User: A threonine on one helix lies amid the site I want to bind, on a winged helix DNA-binding domain-containing protein from an Acidobacteriota bacterium.

The target is: MLIVLQTGSGLFVDFDRHLTSSARLSIVAALVNNDRLSFTELKARTGLADGNLHIQTKKLEEHGYLIKTKAPRGGRSVTFFHLSTEGLGAFELHIRKLQRILDARVTLPMPVSRVEYQDASRVW

My starting nanobody is: QVQLQESGGGLVQPGGSLRLSCAASGSVSSIRAVGWYRQPPGKQREWVATIRDNGSTVYADSVKGRFAISRDNAKNTVYLQMNDLKPEDTAVYYCNAVTRDSNSWGQGTQVTVSS

Predicted complex (target, then binder):
Amino acid sequence: MLIVLQTGSGLFVDFDRHLTSSARLSIVAALVNNDRLSFTELKARTGLADGNLHIQTKKLEEHGYLIKTKAPRGGRSVTFFHLSTEGLGAFELHIRKLQRILDARVTLPMPVSRVEYQDASRVW
Amino acid sequence: QVQLQESGGGLVQPGGSLRLSCAASGSVSSIRAVGWYRQPPGKQREWVATIRDNGSTVYADSVKGRFAISRDNAKNTVYLQMNDLKPEDTAVYYCNAVTRDSNSWGQGTQVTVSS
């Protein structure tokens, strides 16, 4: 999905379509700092309904951003979800694109001394 | 940017072992994860294993128990130890490193498992 942001600098940002969905972005964000999550854990962290979570994880896996493996837990075979290196890279790039939009705002003239703000640091 | 160079591929008999190396240079302190992928002849590239900056590892089900990914931070090198190799492991093996700003691939190293 292409989002065109017109500023004084003429900035244009081409977002990754797989990460413009709030559901898929939430799934990927949950896996950035967690080495693996089961379906139940991923559901709890994302708040997605079962059917939606199944659909969105399938889409991410088909695109290559998400990996499934099976491992034993409590005598059962449990499916775990992992972020591929490609998925991690795509998420990091997505965040950088958002930062560029923020930086474009910062490079526009602002009313003198009326706004104090911090650079948006990643909190994960 | 991170530059990656794979090495250690070759021809090996079934049941044999190889150790692949992925040497990283450039902005190596920013690497968040390194993955190994492989492309068998005539097939799509598939994920094999990942090591993250916190040291955690994960393996594809098809290689679990036979392959081991590890890292030597002093040499900026990630290894893939491949044991009990089978003909279906024949592929070009690629390493991939992701940073905050980039997603870099090596050029690949050929592994051939045949009698």

How do they meet?

Model: The effects I describe come from a model that predicts structures, and real binding may differ. Numbering runs sequentially along each chain, without an antibody scheme.

That threonine, target T85, hydrogen bonds with binder Y37 and N96. Along the same helix, binder W105 lies against target E86, V98 covers target L88 and G89, and binder R32 and D101 form salt bridges with target E92 and R96, respectively. Binder R52 and S56 reach D35 in a target loop, while binder W47 and V58 rest on the target's strands. Each trial is compared with the incumbent, the best design so far.

User: What does G to T at position 35 of the binder do?

Model: It is predicted to weaken binding greatly. This CDR1 glycine just grazes target T85, and with threonine the nanobody has no reliable placement. There may be too little room for a branched side chain.

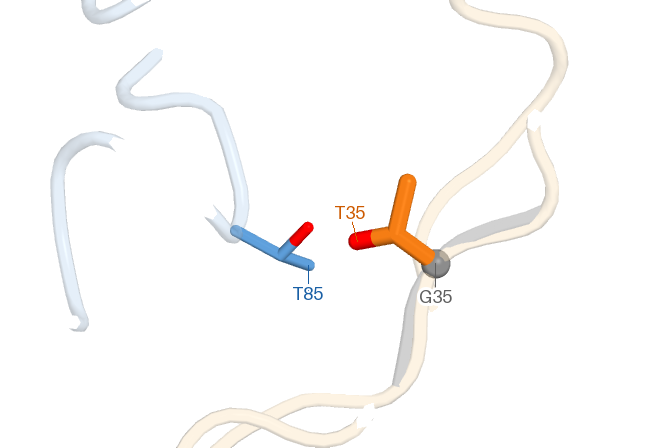
G to T at position 35, overlaid on the earlier pose near target T85, with the old residue gray, the new one orange and the target's blue. In every panel, a dashed line is a polar contact in that particular model; the description keeps to bonds found in a majority of the models.

User: And T to G at position 50?

Model: That scores below the incumbent. T50, in CDR2, also lightly touches target T85, and the glycine variant cannot be placed with confidence. Removing the side chain may leave a gap or loosen the backbone.

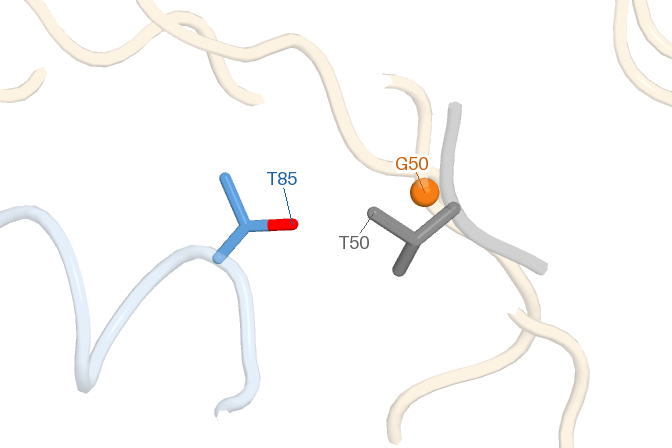
T to G at position 50, with target T85.

User: What about R to I at position 52 together with R to W at position 100?

Model: The pair gives a large predicted loss. In CDR2, R52 hydrogen bonds to the backbone of target L31 and V32 and forms a salt bridge with D35. In CDR3, R100 skims target E92, L93 and R96. Both charges give way to hydrophobic groups and no dependable pose emerges, but neither edit can be blamed alone.

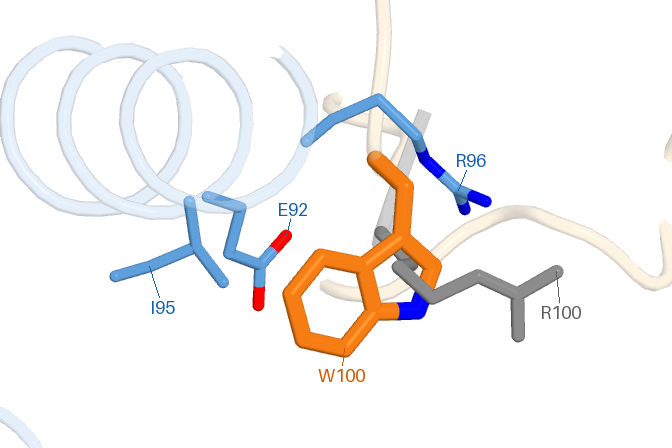
R to W at position 100, with target E92, I95 and R96.

User: How does A to I at position 33 fare?

Model: It scores below the incumbent. The small CDR1 alanine brushes target T85 and L88. Isoleucine leaves the pose uncertain, perhaps because its bulk crowds the helix.

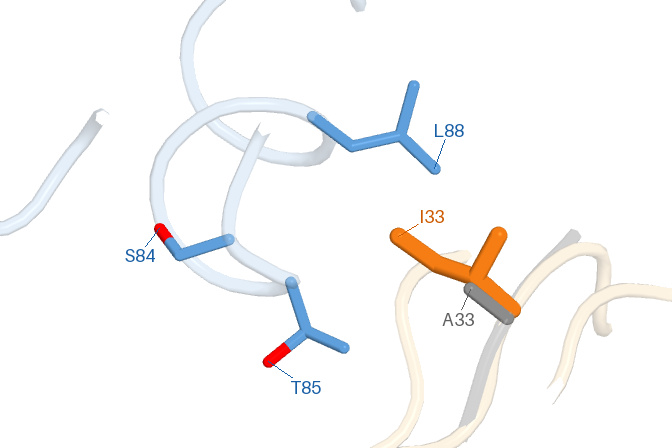
A to I at position 33, overlaid on the earlier pose, with target S84, T85 and L88.

User: What happens with N to S at position 96?

Model: Binding is predicted to weaken. N96, in CDR3, hydrogen bonds to target T85. Serine is also polar but may be too short to reach, though the resulting pose is too doubtful to confirm that.

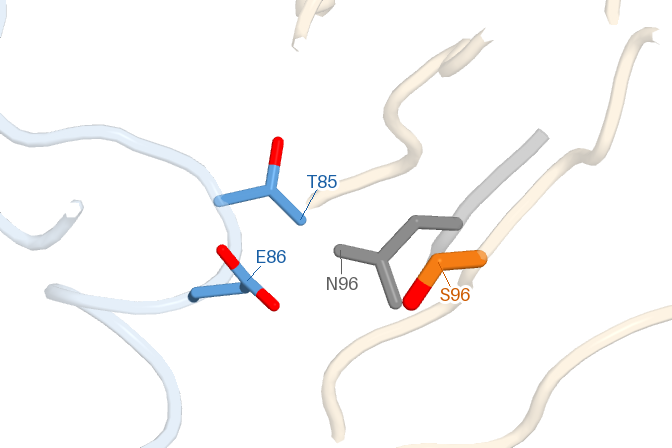
N to S at position 96, with target T85 and E86.

User: And N to H at position 96?

Model: This is also a predicted loss. Histidine can form hydrogen bonds, yet it yields no convincing pose. Since both a smaller and a larger polar residue do worse, asparagine's reach and shape seem to suit target T85.

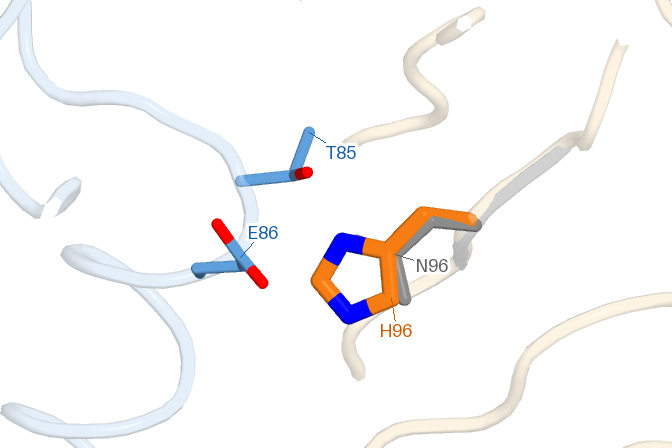
N to H at position 96, overlaid on the earlier pose, with target T85 and E86.

User: What does R to N at position 52 do?

Model: It scores about level with the incumbent, which stays. Asparagine gives up arginine's backbone hydrogen bonds and salt bridge, keeping only faint contact with target D35. The pose shifts, and binder Y37 gains a hydrogen bond to the backbone of target E86, which may compensate.

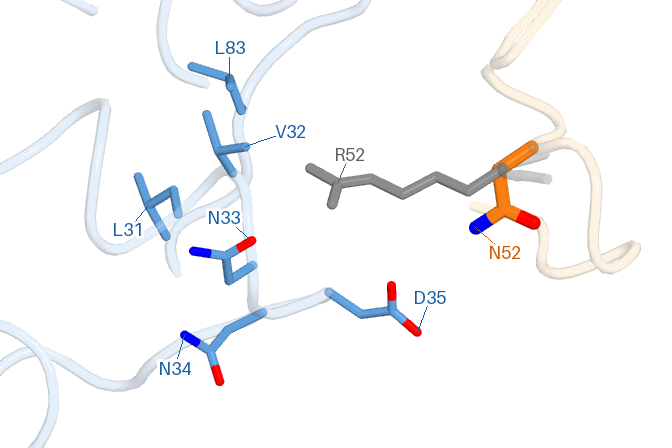
R to N at position 52, with target L31 through D35 and L83.

User: And R to Q at position 52?

Model: Glutamine is predicted to weaken binding. It lacks arginine's charge for pairing with target D35, and no trustworthy pose appears. Asparagine is neutral too, however, so charge alone cannot explain the result.

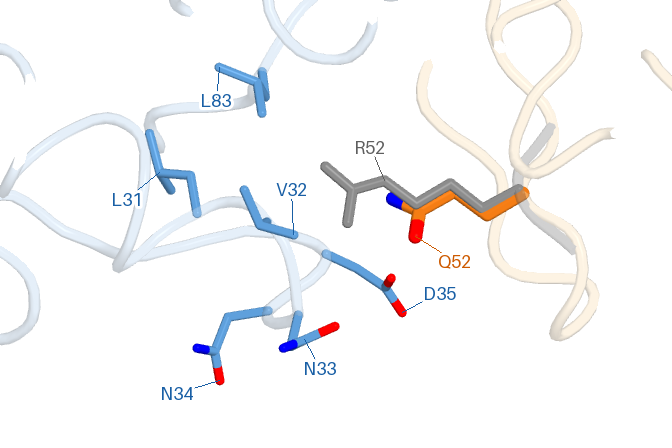
R to Q at position 52, overlaid on the earlier pose, with target L31 through D35 and L83.

User: How about V to D at position 98?

Model: That trial scores below the incumbent. This CDR3 valine sits against target L88 and G89, whereas the aspartate variant has no clear placement. Burying a charge on that nonpolar patch is probably costly.

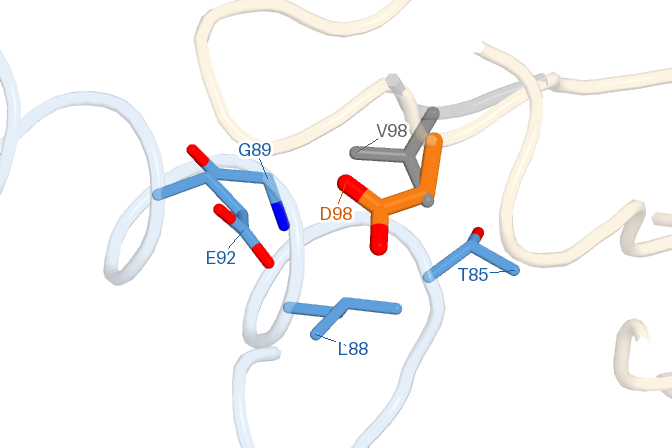
V to D at position 98, overlaid on the earlier pose, with target T85, L88, G89 and E92.

User: What comes of R to L at position 32?

Model: It is predicted to strengthen binding greatly, and this design becomes the incumbent. In CDR1, arginine's salt bridge with target E92 is replaced by leucine packing against the same residue. The pose shifts, binder R100 takes over the pairing with E92, and binder Y37 gains a hydrogen bond to the backbone of target E86. Glutamate has a nonpolar stem, so leucine may cover that while another residue meets the charge.

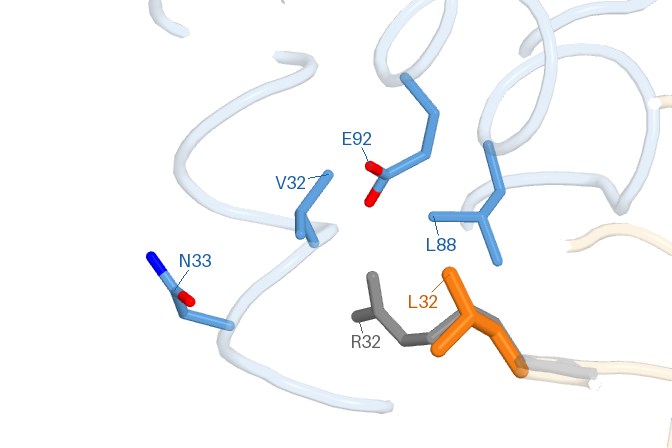
R to L at position 32, with target V32, N33, L88 and E92.

User: What about D to T at position 101 with N to D at position 103?

Model: Together they score far below the incumbent. In its CDR3, D101 has a backbone hydrogen bond with target R96, and N103 grazes target E86 and G89. The variant has no reliable pose. Removing a negative charge near R96 and adding one near E86 could both hurt, but the trial does not separate them.

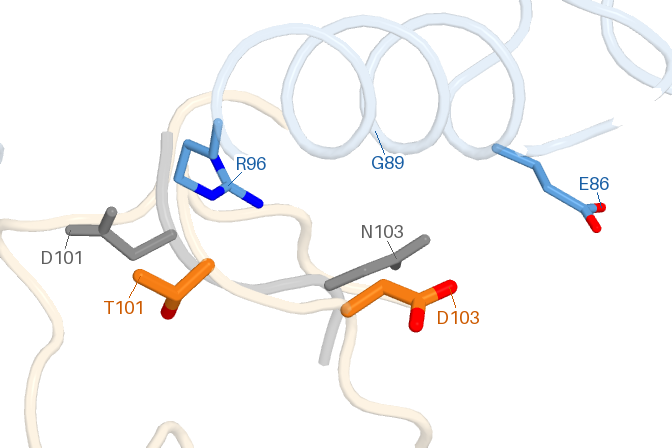
D to T at position 101 and N to D at position 103, with target E86, G89 and R96.

User: And S to Y at position 56?

Model: This is a predicted gain, and it is carried forward. The CDR2 serine touches and hydrogen bonds to target D35, while tyrosine lies against both D35 and H82. The ring's broader surface appears to outweigh losing that bond and the one from binder D61 to the backbone of target K70.

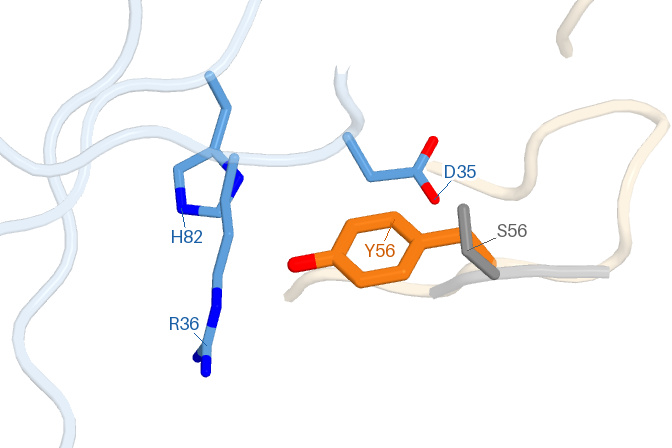
S to Y at position 56, with target D35, R36 and H82.

User: How do V to Y at position 34 and V to S at position 58 fare together?

Model: They are predicted to weaken binding. CDR1 position 34 hardly meets target T85 with either residue, while in CDR2 serine loses most of valine's contact with target H82. Binder D61 regains its bond to target K70, but binder R100 loses a backbone hydrogen bond with target R96. Poorer packing at H82 is a plausible cause, though not an isolated one.

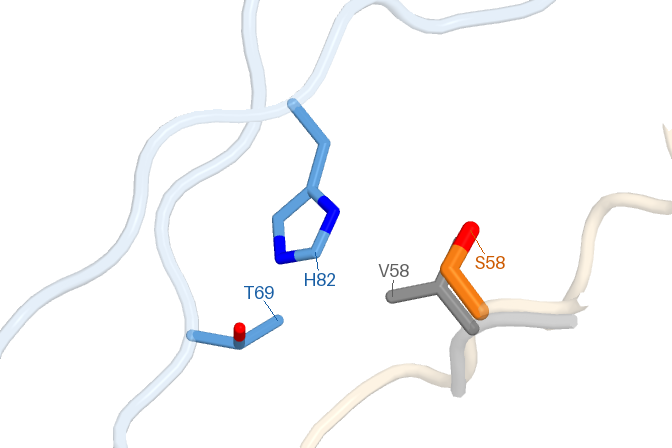
V to S at position 58, with target T69 and H82.

User: What does R to T at position 100 do?

Model: It scores below the incumbent. Threonine keeps the backbone hydrogen bond with target R96 but cannot replace the salt bridge with E92, suggesting that arginine's charge and reach matter here.

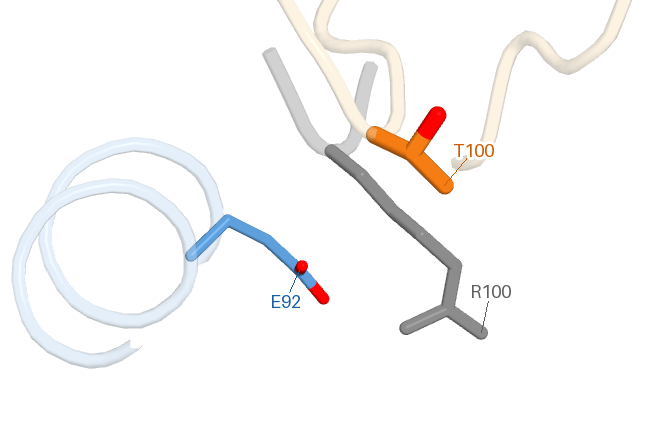
R to T at position 100, with target E92.

User: What about T to S at both positions 50 and 99?

Model: The pair scores above the incumbent, and both edits are kept. Position 50 goes from packing against target T85 to touching it lightly, and CDR3 position 99 only skims target E92 before and after. These contacts do not explain the gain, and neither edit earns the credit alone.

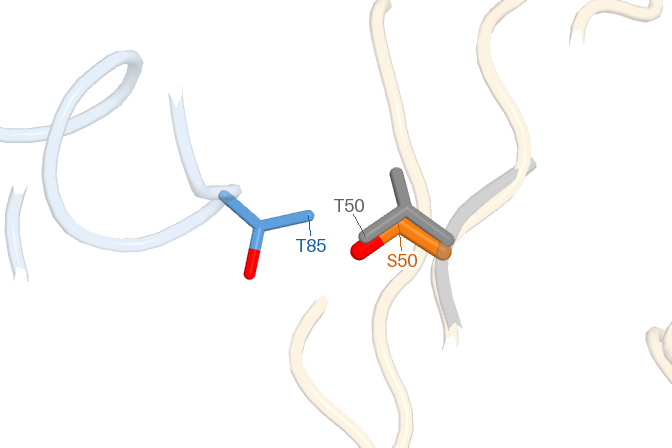
T to S at position 50, with target T85.

User: And S to G at position 50?

Model: The result is a predicted loss. Serine's light touch on target T85 disappears, leaving no consistent contact. Glycine also does worse than threonine in the earlier trial, so a small side chain seems useful for filling space or steadying the backbone.

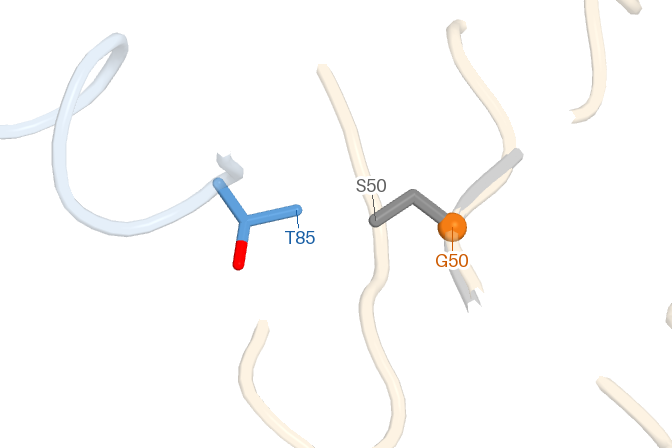
S to G at position 50, with target T85.

User: What happens with R to S at position 52?

Model: Binding is predicted to weaken sharply. Arginine's contacts with target L31, V32 and D35 vanish, and the nanobody adopts a different pose, with serine against target L88 and hydrogen bonded to E92. Arginine may therefore help set this incumbent's orientation.

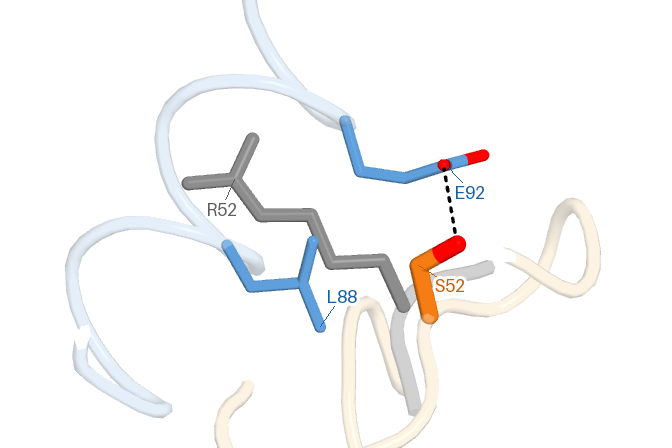
R to S at position 52, with the old binder overlaid on the new pose beside target L88 and E92.

User: How about S to G at position 99?

Model: Predicted binding is essentially unchanged, so serine stays. Both residues make only glancing contact with target E92, which suggests that the serine side chain contributes little directly.

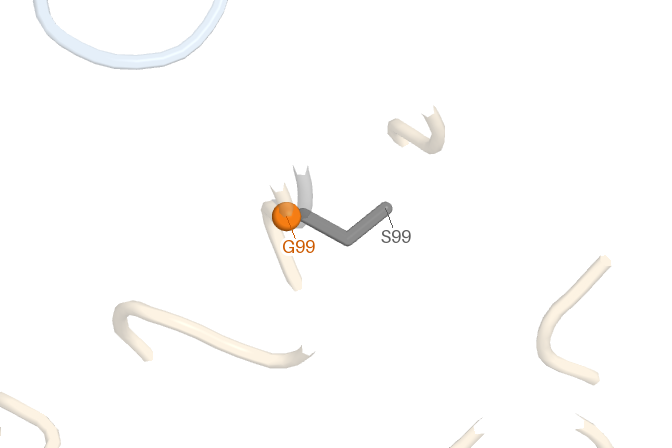
S to G at position 99, with no target residue close enough to be drawn.

User: Which design is best overall, and what does this target want from a binder?

Model: The best design carries R to L at position 32, S to Y at position 56, and T to S at positions 50 and 99. It scores far above the start, and its interface is predicted with confidence.

Its sequence is: QVQLQESGGGLVQPGGSLRLSCAASGSVSSILAVGWYRQPPGKQREWVASIRDNGYTVYADSVKGRFAISRDNAKNTVYLQMNDLKPEDTAVYYCNAVSRDSNSWGQGTQVTVSS

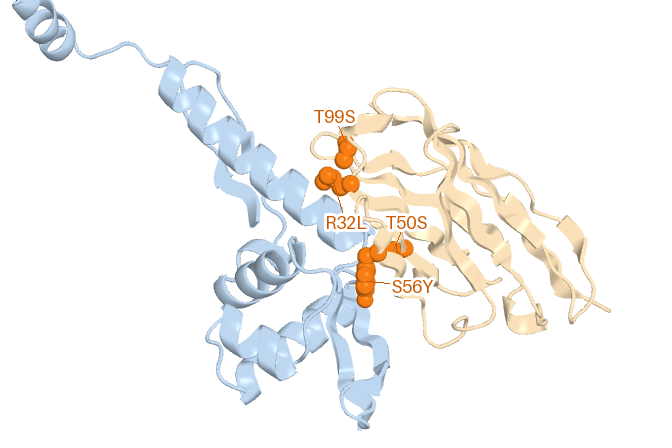
The whole final complex, with the target pale blue, the binder pale orange and side chains that differ from the start as orange spheres.

The predictions favor a close fit around target T85, with hydrogen bonds from binder Y37 and N96 and nonpolar V98 covering target T85, L88 and G89. Nearby they favor small binder residues: A33, G35 and S50. Framework R45 forms a salt bridge with target E86 and W105 rests against it, although no trial tests these or Y37.

Toward target E92 and R96, they favor leucine at binder position 32, arginine at 100, and keeping D101 and N103 together. In the final model, though, R100 shows its backbone bond with R96 without a clear salt bridge to E92. Around target D35 and H82, they favor an aromatic ring at binder position 56, alongside nonpolar V58, hydrogen-bonding N54 and charged R52. Asparagine is the only replacement for R52 that holds level, and it is tested only in the starting design.

The predictions argue against added bulk at binder positions 33 and 35, glycine at 50, glutamine or serine at 52, serine or histidine at 96, and a negative charge at 98.